The surface that this minibinder covered on the DUF7770 domain-containing protein from Aspergillus was a stretch of beta strands bordered by loops and a little helix. It mixed nonpolar side chains with polar and charged ones, and the 72-residue binder lay against it mainly through its third and fourth helices.

Target sequence: MSTQQRPFTPIQYIPAKEKDSILNLPISTLSAVAHEPLPKGGNHWSIYLSTSDTDYIRLDMTPSYTVPATVNPGGSKGTLIVSRVDDLRLDTATKVVPLDVRGGLKVIDFVDLLVKEKRYLYEFNDAGQGCRFWVHHQIGLFWDEGLIVDSGQVEEARRAILVMYPEMVEYGLVVGEYYS

Starting binder: SEKFKKKFKKLKKLLKNDPDKALDILEKAVDEGEEDAESLYLELPLFVSSNTLKNKKQKKKFDKIMEKIIKQ

Backbone model:
């Protein structure tokens, strides 16, 4: 039985049946969030879009484990997971950096930009590393396109991503690769 | 919520100590449509790495579980 012959889909929605409703949700703020360090060091970072006081849509770039990279030697293709999550996901956060958004934005405004700029076509290195660079890079994109509006918050977030929490030790970015 | 935290802590610990059993439990929860199954799966990538999933069989099972969640 070969499950690895199915087409790879680089964006996934969870729940999949709620894709359209997810994309239509208004956003009140964006947060860059670090979770506990991985066994080899470095925090996993994700982007959280607040849709209410208790609910979020998470934009999470994570490696697939069975889909090999085509441009990053020994690596793997990443999946951008767009999912409903609730406020309990922040219980495991070791750092949260809020990023004020322009008024009137919805989830689709962020996702469409990532798709337009091919930012979802991403590959991790052979150690499964690359999420911190991805988040760092998309924060820059969101600032350049005016979706997030406070330059001090942008600087704080991009600086925070360069540090391992909770120890506050500098930790260089491992760069992944985009493909086409 | 507090029930979810207990399930997550238990599953995270089991994934470290016995990945095959943890994946079987998670797959069964997904197959049975348990309320928390998708949420548990979504949180595990925060702690899963090549050091957590030790072999191709475990990696294939983890990806298979994602496929099941997406097809729901």
């Amino acid at each position: 039985m070969s499950t690895q012959q199915r087409p790879f889909t680089p964006i996934q929605y969870i729940p999949a049946k709620e894709k359209d409703s997810i994309l239509n949700l208004p956003i009140s703020t964006l947060s860059a969030v670090a979770h506990e360090p991985l066994p080899k060091g470095g925090n996993h970072w994700s982007i959280y879009l607040s849709t209410s006081d208790t609910d979020y849509i998470r934009l999470d770039m994570t490696p697939s484990y069975t889909v090999p990279a085509t441009v990053n030697p020994g690596g793997s293709k990443g999946t951008l997971i767009v999912s409903r999550v609730d406020d309990l996901r922040l219980d495991t956060a070791t750092k949260v950096v809020p990023l004020d958004v322009r008024g009137g934005l919805k989830v689709i405004d962020f996702v469409d930009l990532l798709v337009k700029e091919k930012r979802y076509l991403y590959e991790f290195n052979d150690a499964g590393q690359g999420c911190r660079f991805w988040v760092h890079h998309q924060i820059g994109l969101f600032w350049d396109e005016g979706l997030i509006v406070d330059s001090g918050q942008v600087e704080e977030a991009r600086r925070a991503i360069l540090v391992m929490y909770p120890e506050m030790v500098e930790y260089g970015l491992v760069v992944g690769e985009y493909y086409s | 919520s507090e029930k979810f935290k207990k399930k997550f802590k238990k599953l995270k610990k089991l994934l470290k100590n016995d990945p095959d059993k943890a994946l079987d439990i998670l797959e069964k929860a997904v197959d049975e449509g348990e309320e928390d199954a998708e949420s548990l799966y979504l949180e595990l990538p925060l702690f899963v790495s090549s050091n957590t999933l030790k072999n191709k069989k475990q990696k294939k099972k983890f990806d298979k579980i994602m496929e099941k969640i997406i097809k729901q």

Every structure and outcome here reflects how a computational model saw the interface, and none was measured in a laboratory. Each design was made from, and compared with, the best one so far, called the working design. Mutated positions always belong to the binder.

The first design changed F to M at position 47, in helix 3, where the ring rested against target E36. It scored below the starting binder and could not be placed reliably on the target. A flexible methionine may have been a poor substitute for a flat, rigid ring.

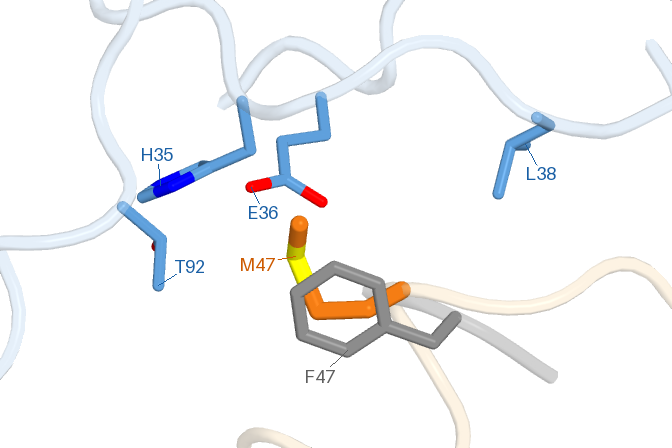
F to M at position 47 near target H35, E36 and T92, with the old side chain gray, the new one orange and target residues blue. In every panel, a dashed line is a polar contact in that particular model; some don't hold up in repeat predictions, and the text doesn't count them.

Next came L to V at position 42, in helix 3. The leucine touched target I14 and S83, and its backbone hydrogen-bonded to target R58. Predicted binding was about the same, and the leucine stayed. Valine preserved all these contacts, suggesting that a smaller nonpolar side chain could do the same job.

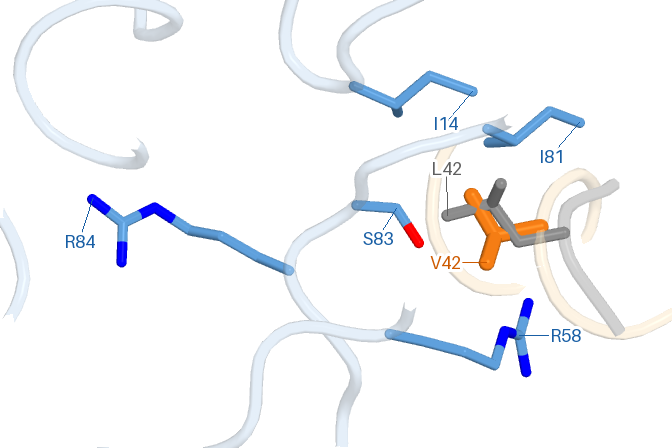
L to V at position 42, with target I14, R58, I81 and S83.

Another design combined E to F at position 43, F to L at position 62 and D to A at position 63. In helix 3, E43 formed a salt bridge with target R58. In helix 4, F62 leaned on target Y65, while D63 hydrogen-bonded to the backbone of target Y65 and T66 and to the T66 side chain. The combination was predicted to bind worse, and its placement was uncertain. Removing both carboxylates and a ring probably cost useful interactions, though their shares could not be separated.

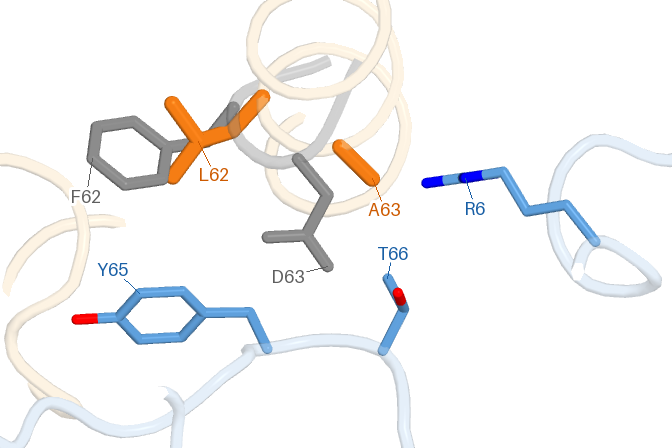
F to L at position 62 and D to A at position 63, overlaid on the earlier pose beside target R6, Y65 and T66.

S to K at position 50 was then paired with K to R at position 59. S50, in the loop after helix 3, only grazed target A127, and K59, in helix 4, lay against target Y65. The pair was predicted to weaken binding. No dependable arrangement emerged to explain why, although either larger side chain may have been hard to accommodate.

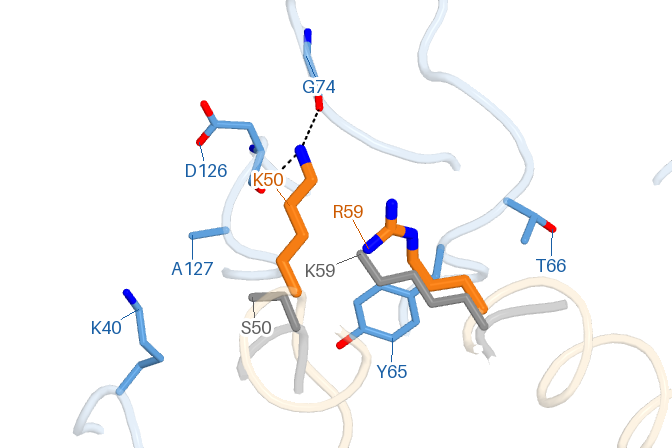
S to K at position 50 and K to R at position 59, with target K40, Y65, T66 and A127.

The following design repeated those two mutations and added I to V at position 70, where the helix 4 isoleucine touched target Q12. It also scored below the working design, again without a trustworthy placement. Valine did not rescue the pair, but that said little about its own effect.

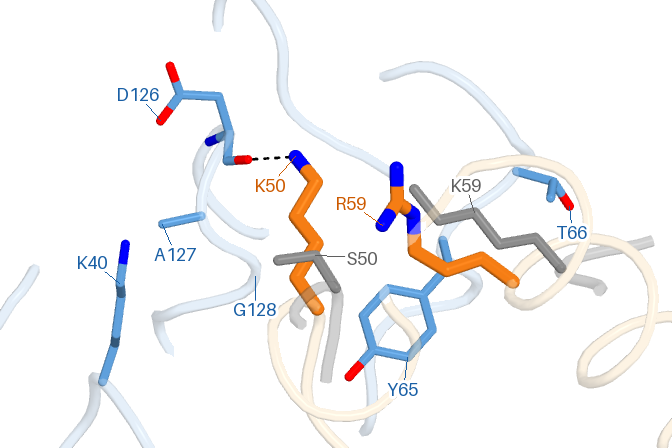
S to K at position 50 and K to R at position 59, near target Y65, D126, A127 and G128.

S to G at position 1, E to Q at position 38 and P to N at position 45 came together. S1 had no steady partner, while in helix 3, E38 rested on target I14 and P45 brushed target T62. This design was predicted to bind far better and became the working design.

N45 now hydrogen-bonded to target T62, Q38 stayed on target I14, and G1 lightly met target L88. Nearby, L42 traded target S83 for I81, L46 traded target H44 for R58, N51 reached target P39, and L53 left target Y65. Replacing proline may have eased the helix while adding a hydrogen bond, and neutral glutamine may have suited a nonpolar neighbor better than glutamate did. No mutation was tested alone, so the gain belonged to the set.

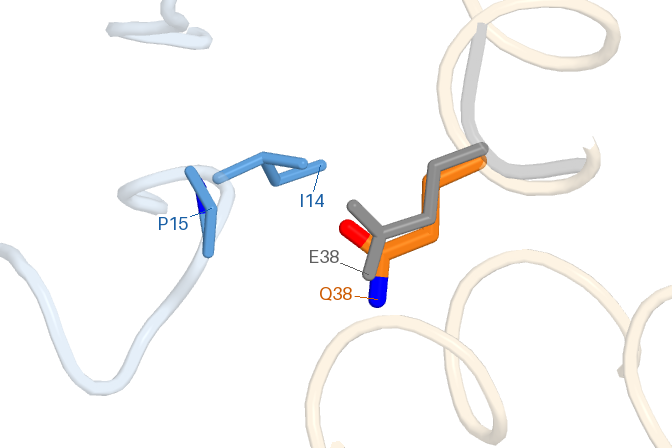
E to Q at position 38, beside target I14 and P15.

The next design changed E to D at position 43, N to T at position 45 and K to E at position 59. E43 had been forming salt bridges with target R58 and R89, N45 bonding to target T62, and K59 touching target Y65. The result scored far below the working design. D43 kept both salt bridges and E59 still met the tyrosine, but T45 only skimmed target R58, D60 and T62, and binder D63 no longer nestled against target Y65. The missing hydrogen bond at position 45 was a plausible cause, though the other mutations could have contributed.

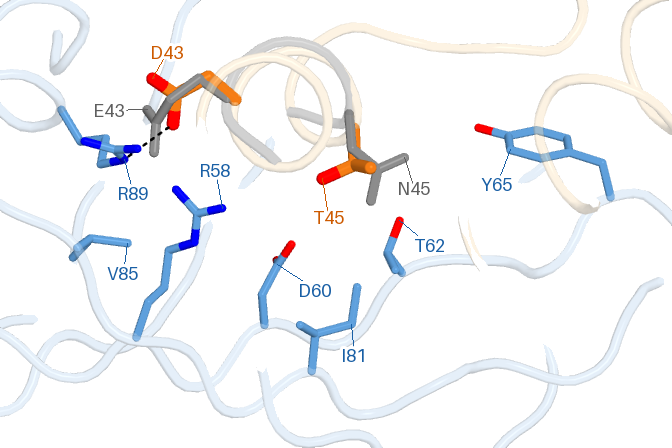
E to D at position 43 and N to T at position 45, with target R58, D60, T62 and R89.

L to F at position 46 was tried with V to G at position 48. L46, in helix 3, sat against target H35 and R58, and the loop residue V48 held target Y65 through packing and a backbone hydrogen bond. The pair was predicted to weaken binding greatly. Phenylalanine additionally reached target H44, S46 and D60, but glycine made no lasting contact, and the salt bridge from binder K12 to target E36 disappeared, as did some packing by Q38 and L42. The ring may have displaced the helix, or glycine may have loosened the loop.

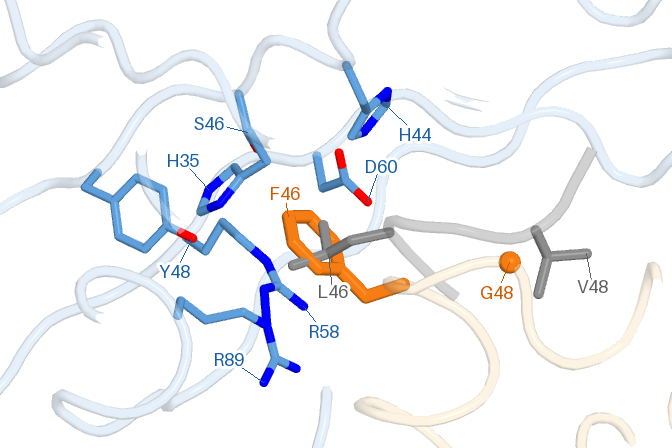
L to F at position 46 and V to G at position 48, with target H35, H44, S46, R58 and D60.

In helix 4, M to I at position 66 accompanied I to N at position 69. Both original residues touched target I14, and M66 also reached target I81. The design was predicted to bind much worse, with no reliable position on the target. A shorter branched residue and a polar amide probably covered these isoleucines less well.

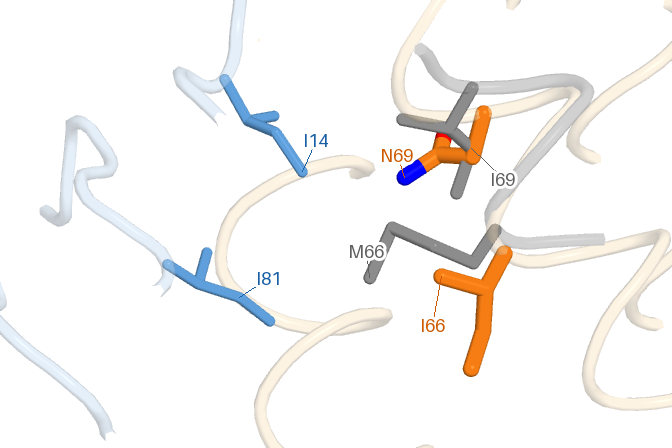
M to I at position 66 and I to N at position 69, overlaid on the earlier pose with target I14 and I81.

A single mutation followed, L to D at position 42. The leucine lay against target I14 and I81, with its backbone bonded to target R58. This scored far below the working design, and the model could not settle on a placement. The likely reason was the cost of taking a charged group out of water and pressing it against nonpolar side chains.

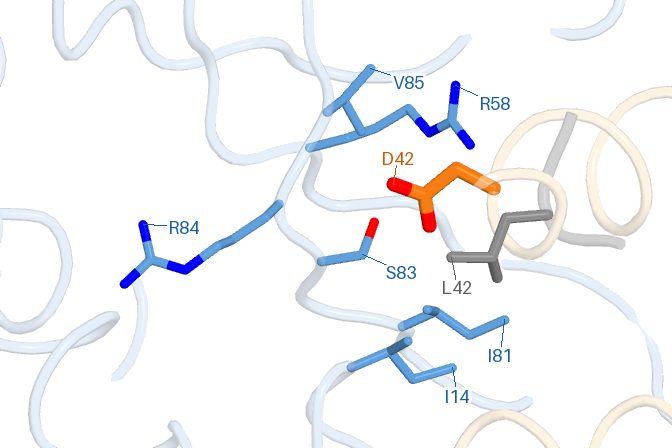
L to D at position 42, overlaid on the earlier pose among target I14, R58, I81 and S83.

L to I at position 46 altered the residue lying on target H35 and R58. It was predicted to bind worse. Isoleucine kept both partners and added target H44, while neighboring F47 lost contact with target T92. As with phenylalanine here, touching more residues brought no benefit, which suggested that leucine's particular shape mattered.

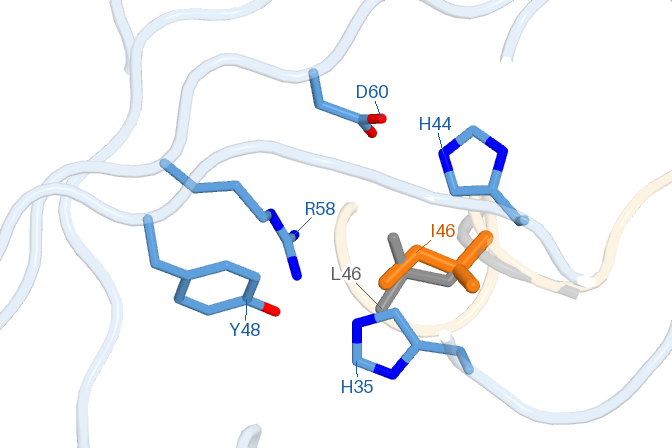
L to I at position 46, with target H35, H44 and R58.

Q to R at position 38 was combined with E to L at position 67. Q38 touched target I14, whereas E67, in helix 4, had no steady partner in the working design. The mutations were predicted to weaken binding sharply and left the binder's placement unresolved. Without contacts to inspect, the cause stayed unclear, though both made the binder more positive near a site bearing several arginines.

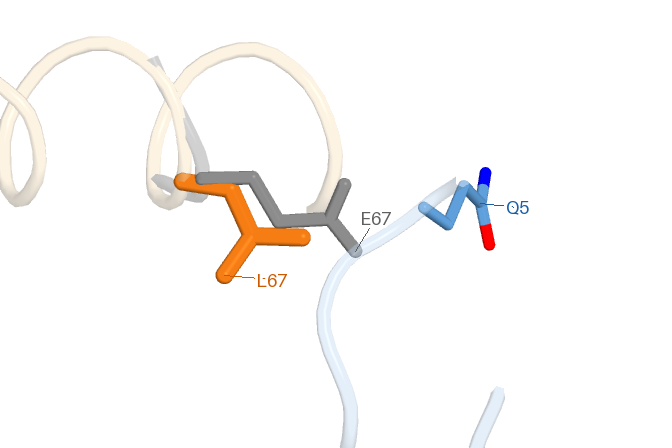
E to L at position 67, overlaid on the earlier pose near target Q5.

N to E at position 51 changed a loop residue that rested on target P39. It scored above the working design and was carried forward. Glutamate kept the proline contact and reached target K40, forming a salt bridge, while binder L53 returned to target Y65. Pairing opposite charges probably helped secure this loop.

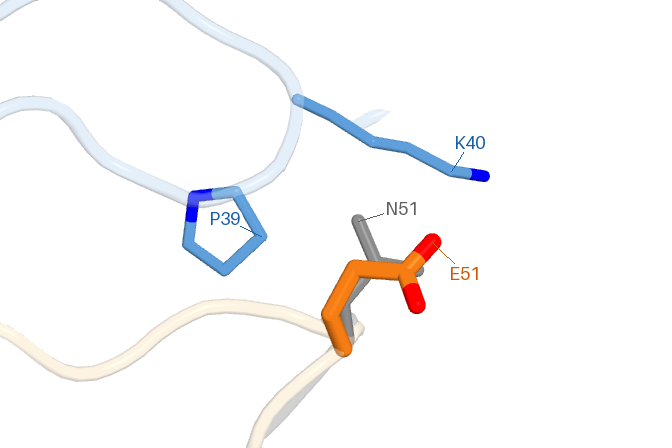
N to E at position 51, beside target P39 and K40.

K to E at position 60 was then joined with I to V at position 70. These helix 4 residues touched target T66 and Q12, respectively. The pair was predicted to strengthen binding and entered the working design. Both contacts survived, V70 also met target I14, and the backbone of binder Q72 hydrogen-bonded to target K17. The smaller valine may have let the helix end settle closer, but the charge reversal could also have helped.

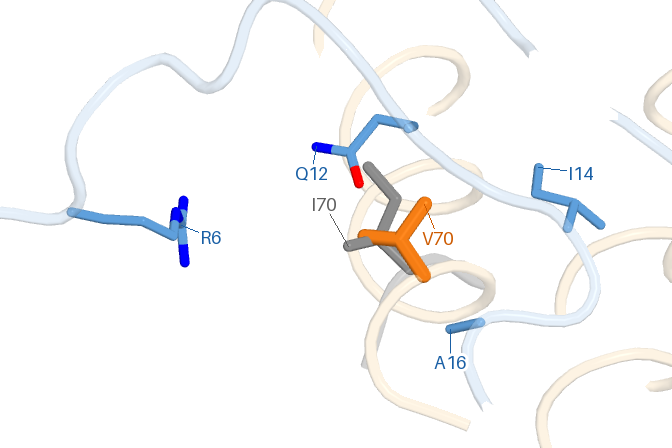
I to V at position 70, with target R6, Q12, I14 and A16.

L to N at position 42 replaced the leucine covering target I14 and I81. This design was predicted to bind worse. Asparagine hydrogen-bonded to target R58 and S83 and still touched I14, but lost I81. Binder Q38 and V70 also left target I14, and Q72 lost its bond to target K17. The new hydrogen bonds apparently did not repay the lost nonpolar packing, consistent with valine being tolerated here and aspartate scoring poorly.

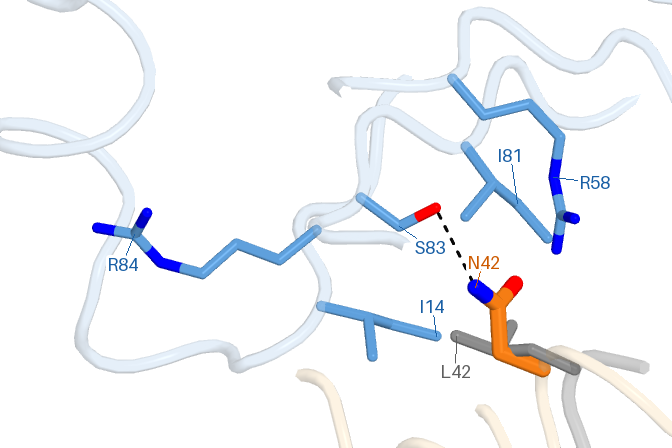
L to N at position 42, with target I14, R58, I81 and S83.

The best design overall therefore carried S to G at position 1, E to Q at position 38, P to N at position 45, N to E at position 51, K to E at position 60 and I to V at position 70. It was predicted to bind far better than the starting binder, with a confidently modelled interface.

Final binder: GEKFKKKFKKLKKLLKNDPDKALDILEKAVDEGEEDAQSLYLELNLFVSSETLKNKKQKEKFDKIMEKIVKQ

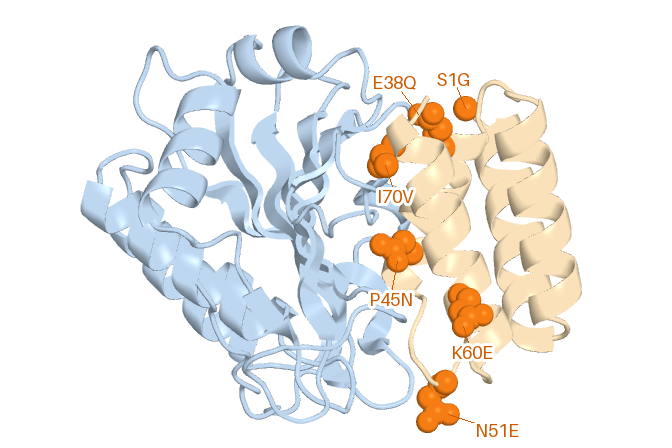
The final complex, with the target pale blue, the binder pale orange and side chains that differ from the start as orange spheres.

Taken together, the predictions favored nonpolar cover for target I14 and I81, supplied by binder L42, M66, I69 and V70. Near target H35, they preferred leucine at position 46 and phenylalanine at position 47. The target loop bearing Y65 and T66 was held by binder V48, L53, K59 and F62, with hydrogen bonds from D63, although mutations there were only tested in combinations. Around this packing, the favored designs placed matching polar groups: an amide at position 45 for target T62, an acid at position 43 for target R58 and R89, and glutamate at position 51 for target K40, the only gain traced to a single mutation.

The predictions disfavored aspartate or asparagine at position 42, and even conservative nonpolar swaps at positions 46 and 47. They also went against combinations that trimmed the side chains around target Y65 or put a polar residue at position 69. On this surface, they rewarded added polar contacts when the nonpolar cover stayed in place.